Q: The starting design is a nanobody against a macro domain-containing protein.

Nanobody: EVQLLESGGGEVQPGGSLRLSCAASGFTISSYTMSWYRQAPGKQREWVSIIIPGGRTSYAESVKGRFTISRDNAKNTLYLQMSSLRAEDTAVYYCARPKKRGVWSRDEKNYRYWGQGTLVTVKP

Target: MLKMKTGNLIDAAKAGEVTVIAHCCNCMCNMGAGIAPQIKRAFPYAYAADLDTMAGDQSKLGCFSLGVPDEQSDPLVYNLYGQYRYGYNAKGRQLDYDALYDALIAMANDLLLRDQKCKIGLPMIGAGHAGGNWAIIQVMIEETLVKTGHDVTIYKL

The two are predicted to dock like this:
């Protein structure tokens, strides 16, 4: 099931409303825009997982890295490599739809190995600074995370 | 049961070439990220190369342009083609698979399954 909620994803995750969060991450190991700075600050293990990859490596597109917390009360954080760069480029849109979809599939498959229905919190992933069309991204989330049995809450401010 | 078995190591002169193989069983190799690691005498194990399910590859800076990771899905086998070998390439080489599909990581703690290793010696 997918639902929308007005609220702060970081606060919701710290309050235990969701146990898994994800965001569209660039491949440059730079959590500097959108919700990424807040994730880096609140869940530094997520950025540590990103730093265990190769900055600027295009083989990351369609993959994820996973921040696993020390404390069970903190969320798992999926860094979904759905865009190569951040900031401005000649094409305008940073989001790579095929990469985001592949990363969502990989995340859904990884969550199936846990043999548990998860409460997943997402921002409007890929639609902010990455420039993606939310209607398309919502269908991707439905076909991956919702279809595999998870409760997905989209948090917007 | 997941198993990985490396072969193809041996002695080679500087500038020479070797191809390492990693036979996989118990899983479909194209469904997982696969990496090569190496451990030189007295050093920590280091990441060498990665191939993801989609076939894209990446390399440590020290081997980029000299090593090529590949796989043969029909044989369920991972390869490392090494060329322009140097003395510093002397190490035991390991192939590894993470527990998780679709993960990208150089951290060996994310790799659950390891082969026994194959020794490459580059002699002066």
């Amino acid at each position: 099931m997918l639902k929308m909620k007005t609220g702060n994803l970081i606060d919701a995750a710290k309050a235990g409303e969701v146990t898994v969060i994800a965001h569209c991450c660039n491949c440059m190991c730079n959590m500097g825009a959108g919700i990424a700075p807040q994730i880096k600050r609140a869940f530094p293990y997520a950025y540590a997982a990103d730093l265990d990859t190769m900055a600027g490596d295009q083989s990351k597109l369609g993959c994820f890295s996973l921040g696993v917390p020390d404390e069970q009360s903190d969320p798992l954080v999926y860094n979904l490599y759905g865009q190569y760069r951040y900031g401005y480029n000649a094409k305008g849109r940073q989001l790579d739809y095929d990469a985001l979809y592949d990363a969502l599939i990989a995340m859904a498959n990884d969550l199936l190995l846990r043999d548990q229905k998860c409460k997943i919190g997402l921002p409007m992933i890929g639609a902010g600074h990455a420039g993606g069309n939310w209607a398309i991204i919502q269908v991707m989330i439905e076909e991956t995370l919702v279809k595999t049995g998870h409760d997905v809450t989209i948090y917007k401010l | 049961e997941v198993q990985l078995l490396e072969s193809g190591g041996g002695e080679v002169q500087p500038g020479g070439s070797l191809r390492l193989s990693c036979a996989a069983s118990g899983f479909t190799i194209s469904s997982y990220t696969m990496s090569w690691y190496r451990q030189a005498p007295g050093k920590q194990r280091e990441w060498v190369s990665i191939i993801i399910p989609g076939g894209r590859t990446s390399y440590a800076e020290s081997v980029k342009g000299r090593f090529t990771i590949s796989r043969d899905n029909a044989k369920n086998t991972l390869y490392l083609q090494m060329s322009s070998l140097r003395a510093e390439d002397t190490a035991v080489y390991y192939c590894a698979r993470p527990k998780k599909r679709g993960v990208w990581s150089r951290d060996e703690k994310n790799y659950r399954y390891w082969g026994q290793g194959t020794l490459v010696t580059v002699k002066p």

How does it sit?

A: Every structure and binding verdict here is predicted from a modelled interface, not measured. Numbering is sequential along each chain, not by an antibody scheme.

In the binder's CDR3, G102 and W104 form backbone hydrogen bonds with F64, on a target strand, and V103 rests against that residue. W104 also lies against target T53, M54, K60 and C63. Binder K100 forms a salt bridge with D110 on a target helix, while binder D107 sits near the like-charged target D52. CDR2 meets target D57, Q58, S59 and C63, and framework W47 touches target M54.

Q: Would R56W with Y59W be considered affinity-maturing?

A: No, predicted affinity erodes sharply. In CDR2, R56 hydrogen-bonds to the target's Q58 backbone and leans on its S59, while Y59 only grazes target M54. The candidate has no reliable pose. The lost bond or the added bulk could be responsible.

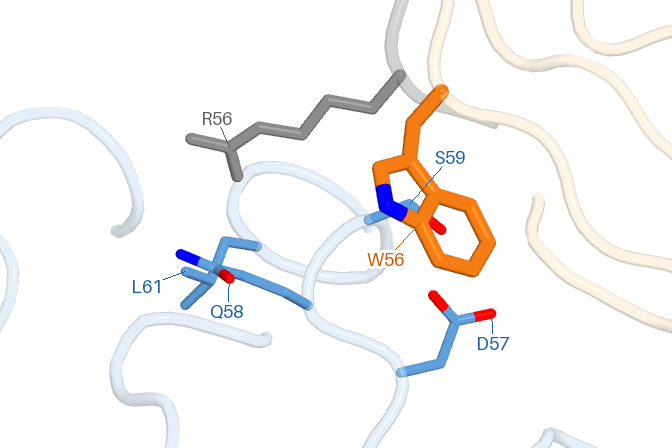
R56W near target D57, Q58, S59 and L61, with the old side chain gray, the new orange and the target's residues blue. Throughout, dashed lines are the polar contacts of just the one model drawn; the text follows the consensus of the predictions, so the two can differ.

Q: True or false: P98A with R106K would boost affinity.

A: True, predicted affinity rises, and this becomes the incumbent. CDR3 position 98 has no steady target contact either way. K106 keeps the backbone bond to target D52 and the contact with M54, but touches T53 where arginine hydrogen-bonded to it. These contacts don't explain the gain.

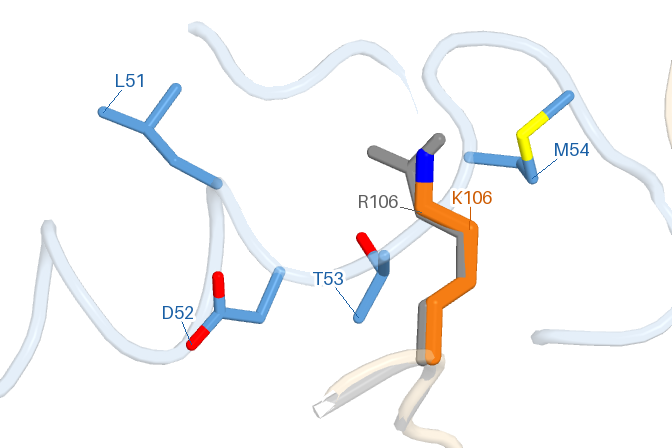
R106K beside target L51, D52, T53 and M54.

Q: Should D107N be considered a gain-of-binding replacement?

A: Yes, the predicted gain is large, and it is carried forward. Aspartate at this CDR3 position puts a negative charge beside target D52. Asparagine keeps the shape and packing, drops the charge and hydrogen-bonds to D52, probably turning repulsion into attraction.

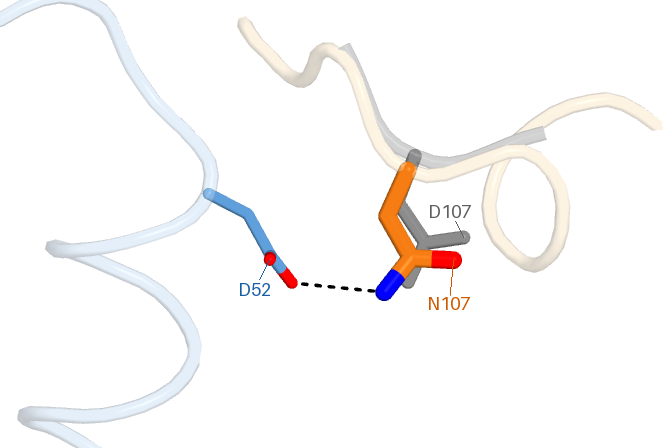
D107N beside target D52.

Q: What would you anticipate from V103L with K106R?

A: Essentially no change in predicted binding, so the incumbent stays. L103 still covers target F64 and also reaches S65, while R106 regains its bond to the target's T53 backbone. The extra contacts bring no net benefit.

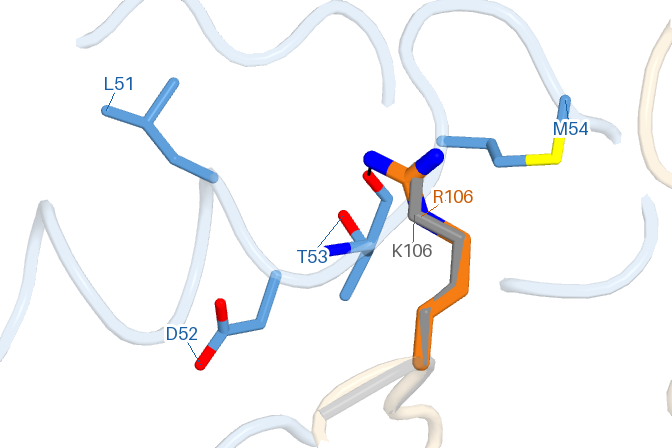
K106R beside target L51, D52, T53 and M54.

Q: Would S58G, K100E and V103Y together mature affinity?

A: No, modelled affinity falls steeply. G58 loses serine's hydrogen bond to target D57. E100 pairs with target R114 but faces the like charge of D110, lysine's former partner. Y103 lies against target S65 instead of F64. The pose shifts, and despite new contacts elsewhere, binder W104 loses its backbone bond to target F64 and binder W47 leaves target M54. No single replacement can be blamed.

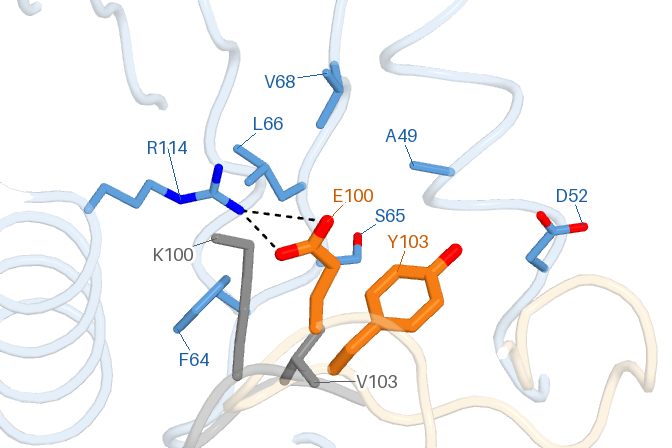
K100E and V103Y with target residues including F64, S65, L66 and R114.

Q: True or false: K100G with K106R would raise affinity.

A: False; computed affinity stays level, and neither is kept. Glycine gives up the salt bridge to target D110 and the packing against F64 and L66. Binder R106 bonds to the target's T53 backbone, and binder R101 picks up target L113. Either these compensate, or K100 contributes less than its contacts suggest.

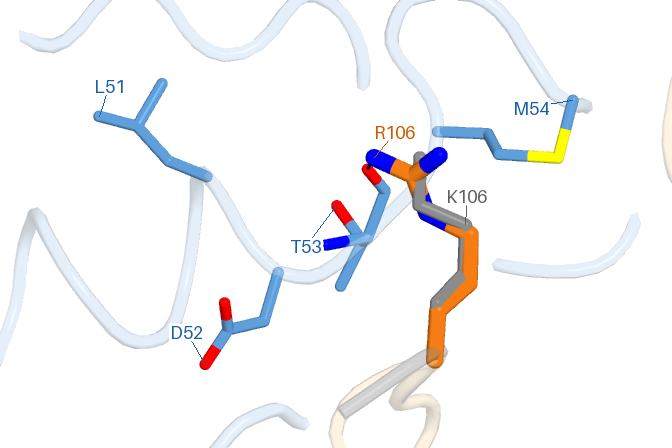
K106R near target L51, D52, T53 and M54.

Q: Is G102N a gain-of-binding variant?

A: No, it is predicted to lose heavily. G102 bonds backbone to backbone with target F64, and with asparagine there, no dependable pose emerges. Such a close approach may leave no room for a side chain.

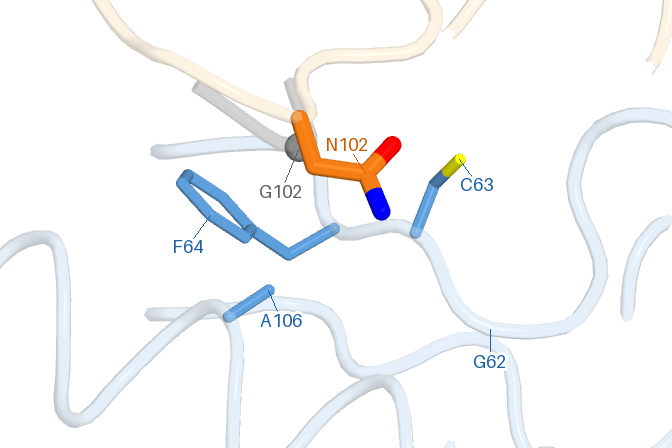
G102N laid onto the incumbent's pose, near target G62, C63, F64 and A106.

Q: What would you expect from V103L with N107H?

A: A large decline in predicted binding. L103 again touches target F64 and S65. H107 still meets target D52 but loses the hydrogen bond, and a new salt bridge from binder K109 to D52 doesn't rescue it. Since leucine was tolerated in an earlier pairing, histidine is the likelier cause.

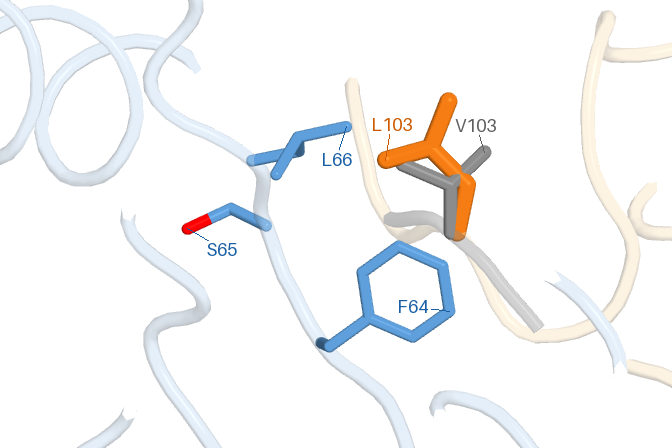
V103L beside target F64, S65 and L66.

Q: Would R112D count as affinity-maturing?

A: No, predicted affinity stays flat, and the incumbent holds. Neither residue at this CDR3 position makes lasting contact with the target, which probably explains why a charge reversal is tolerated.

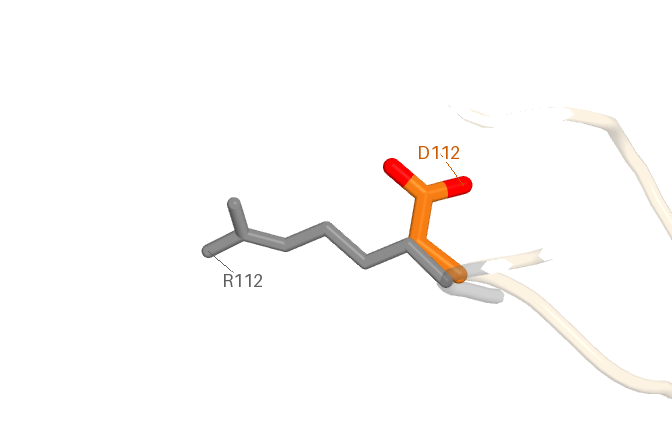
R112D, with no target residue close enough to draw.

Q: True or false: R56H, S58R and Y59H would strengthen binding.

A: False; predicted affinity drops sharply. This CDR2 stretch normally hydrogen-bonds to target D57 and the Q58 backbone, and the candidate cannot be placed with confidence. H56 may be too short or R58 too large, but their effects aren't separated.

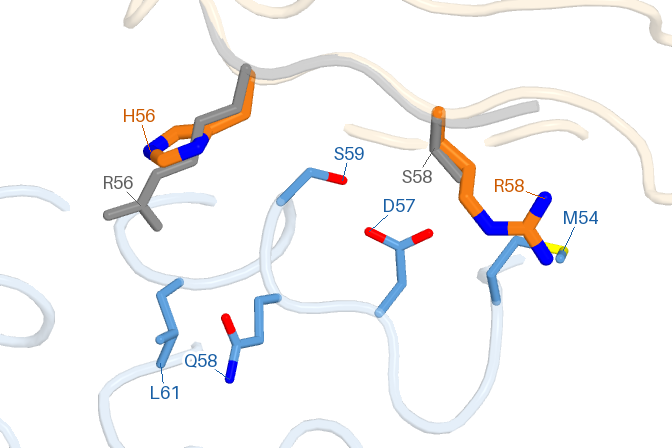
R56H and S58R laid onto the incumbent's pose, near target M54, D57, Q58, S59 and L61.

Q: Should T57Q with N107K be considered a gain of binding?

A: No, the modelled loss is large. Binder position 57 only brushes target D57 and S59, before and after. K107 touches target D52 but lacks asparagine's hydrogen bond. That suggests bonding geometry matters more here than opposite charge, though T57Q may contribute.

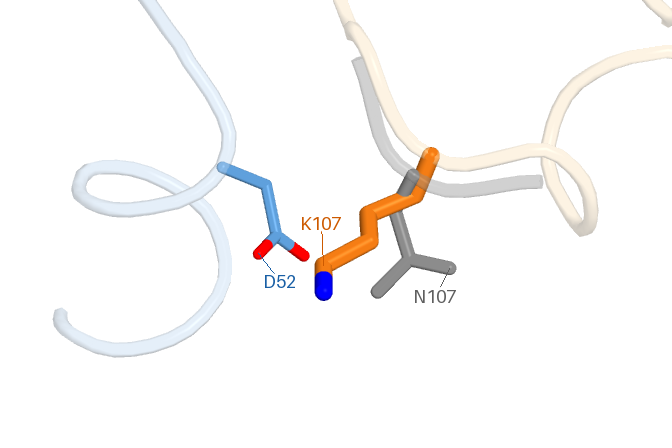
N107K beside target D52.

Q: If you tried G102Y, what would you anticipate?

A: A steep predicted decline. Where glycine bonds to the target's F64 backbone, tyrosine leaves no trustworthy pose. Both an amide and an aromatic ring now fare badly, so the position probably needs glycine's smallness or backbone freedom.

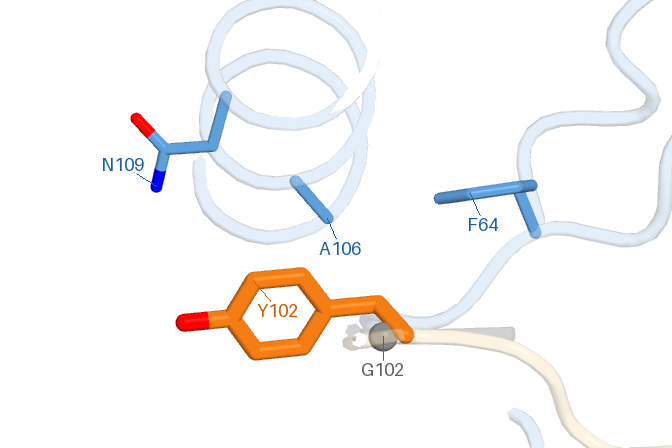
G102Y laid onto the incumbent's pose, near target F64, A106 and N109.

Q: Would T57A, S105M and N107R be affinity-maturing?

A: No, computed affinity erodes badly. Binder T57 and S105 only skim the target, whereas N107 supplies the hydrogen bond to target D52. Losing that bond or crowding the loop could hurt, but the pose is too uncertain to say.

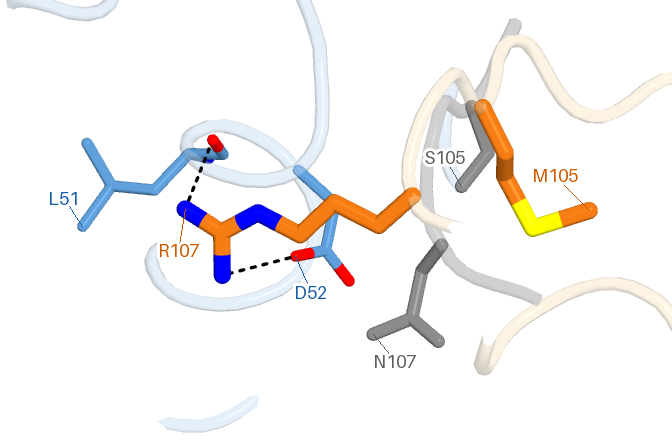
N107R and S105M with target L51 and D52.

Q: True or false: T57L, V103Y and S105M would boost affinity.

A: False; predicted affinity goes far down. These replace the valine against target F64 and two lightly touching residues, and no convincing pose results. S105M is shared with the previous candidate, which makes it a suspect without isolating it.

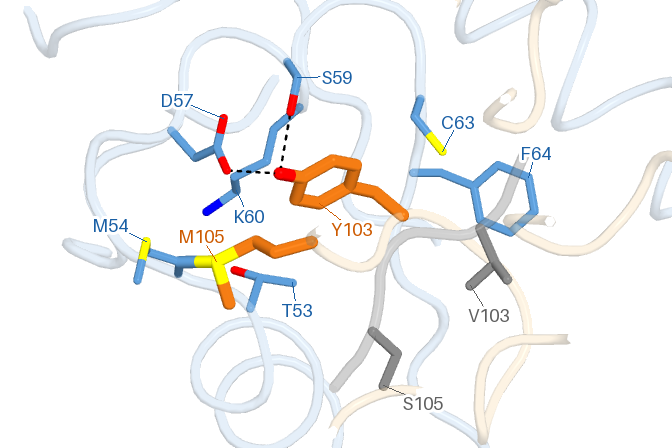
V103Y and S105M with target residues including T53, M54, C63 and F64.

Q: Does K100W with V103K gain binding?

A: No, it loses a great deal in the prediction, and its placement is unresolved. Tryptophan cannot reproduce the salt bridge to target D110, and lysine puts a charge where valine meets target F64. Since K100G was tolerated alongside K106R, bulk or misplaced charge seems a likelier cause than the missing bridge.

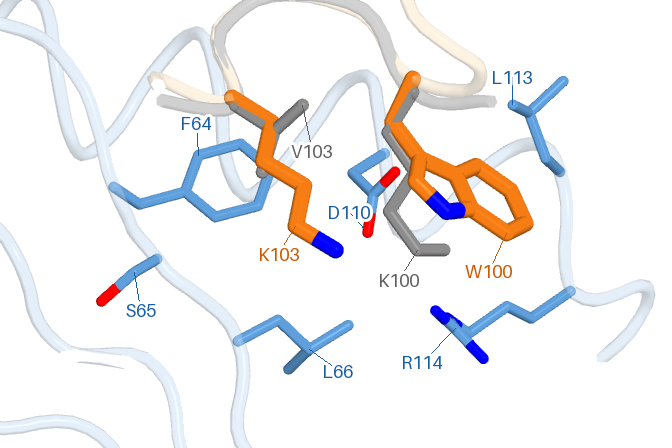
K100W and V103K with target F64, S65, L66, D110, L113 and R114.

Q: What outcome would you expect for S105E?

A: A large drop in modelled binding. Serine at this CDR3 position hardly touches target D52, yet glutamate leaves no reliable pose. Repulsion from D52 is possible, but candidates with uncharged methionine here also fare badly, so size or loop shape may matter more.

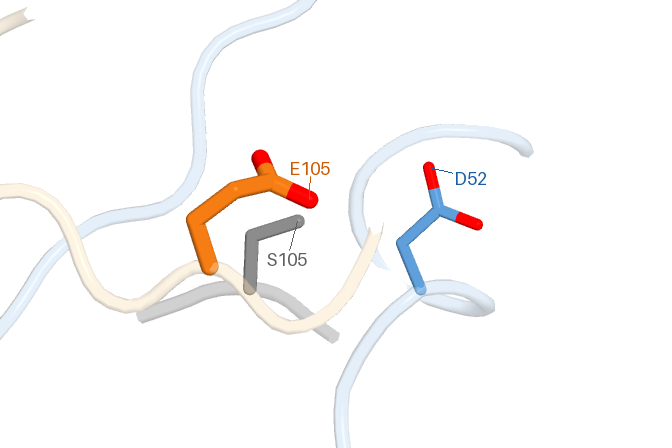
S105E laid onto the incumbent's pose, near target D52.

Q: Would K100G, V103Y and K106R together mature affinity?

A: Yes, predicted affinity improves, and this becomes the incumbent. G100 scarcely reaches the target, while Y103 takes over lysine's packing against target F64, L66 and D110 and hydrogen-bonds to D110. R106 hydrogen-bonds to the target backbone at L51, D52 and T53.

K100G with K106R was neutral, so V103Y makes the difference in this setting. Glycine plausibly clears room for the ring, which would fit the poor showing of tyrosine candidates with glutamate or lysine at 100, although those carry other replacements too.

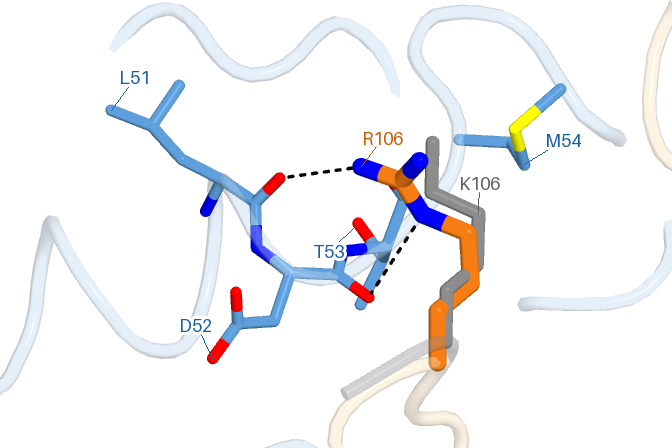
K106R alongside target L51, D52, T53 and M54.

Q: True or false: R56Y, Y103L and S105T would raise affinity.

A: False; expected affinity falls sharply, and the incumbent stays. The candidate has no well-defined pose. It replaces the arginine that bonds to the target's Q58 backbone, removes the hydroxyl available to target D110, and adds a branch at binder position 105. Any of these could contribute.

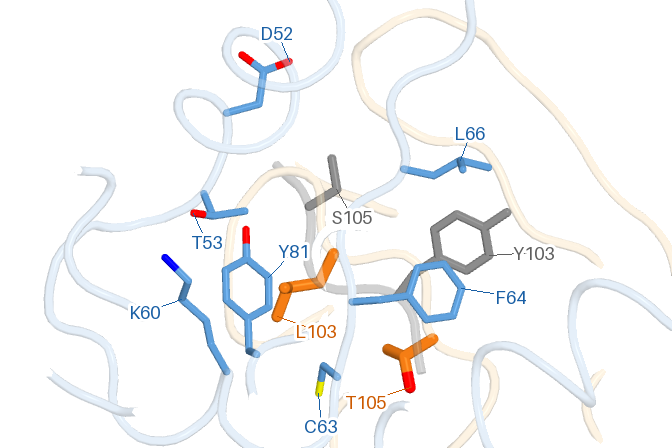
Y103L and S105T with target residues including D52, C63, F64 and L66.

Q: Which design ranks best overall?

A: The one carrying P98A, K100G, V103Y and D107N, with position 106 back at its starting arginine. It is predicted to bind far better than the start.

Its sequence: EVQLLESGGGEVQPGGSLRLSCAASGFTISSYTMSWYRQAPGKQREWVSIIIPGGRTSYAESVKGRFTISRDNAKNTLYLQMSSLRAEDTAVYYCARAKGRGYWSRNEKNYRYWGQGTLVTVKP

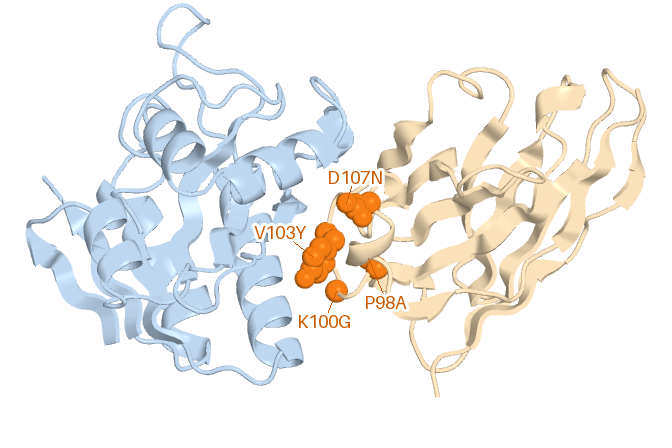
The whole final complex, target pale blue and binder pale orange, with side chains that differ from the start as orange spheres.

Q: What does this target want from a binder?

A: The predictions favor a CDR3 that pairs its backbone with target F64, using glycine at 102 and a broadly packed tryptophan at 104. They favor tyrosine at 103, together with glycine at 100, to cover target F64 and L66 and bond to D110. Facing target D52, they prefer neutral, hydrogen-bonding asparagine at 107 and small serine at 105, with arginine or lysine at 106.

Binder R56 and S58 supply hydrogen bonds to target Q58 and D57, while binder W47 and I52 rest against target M54 and C63. The case for W47, I52 and W104 comes from contacts alone, since none is varied.

The predictions argue against a side chain at 102, larger residues at 105, charged residues or histidine at 107, and combinations that disturb R56 or S58.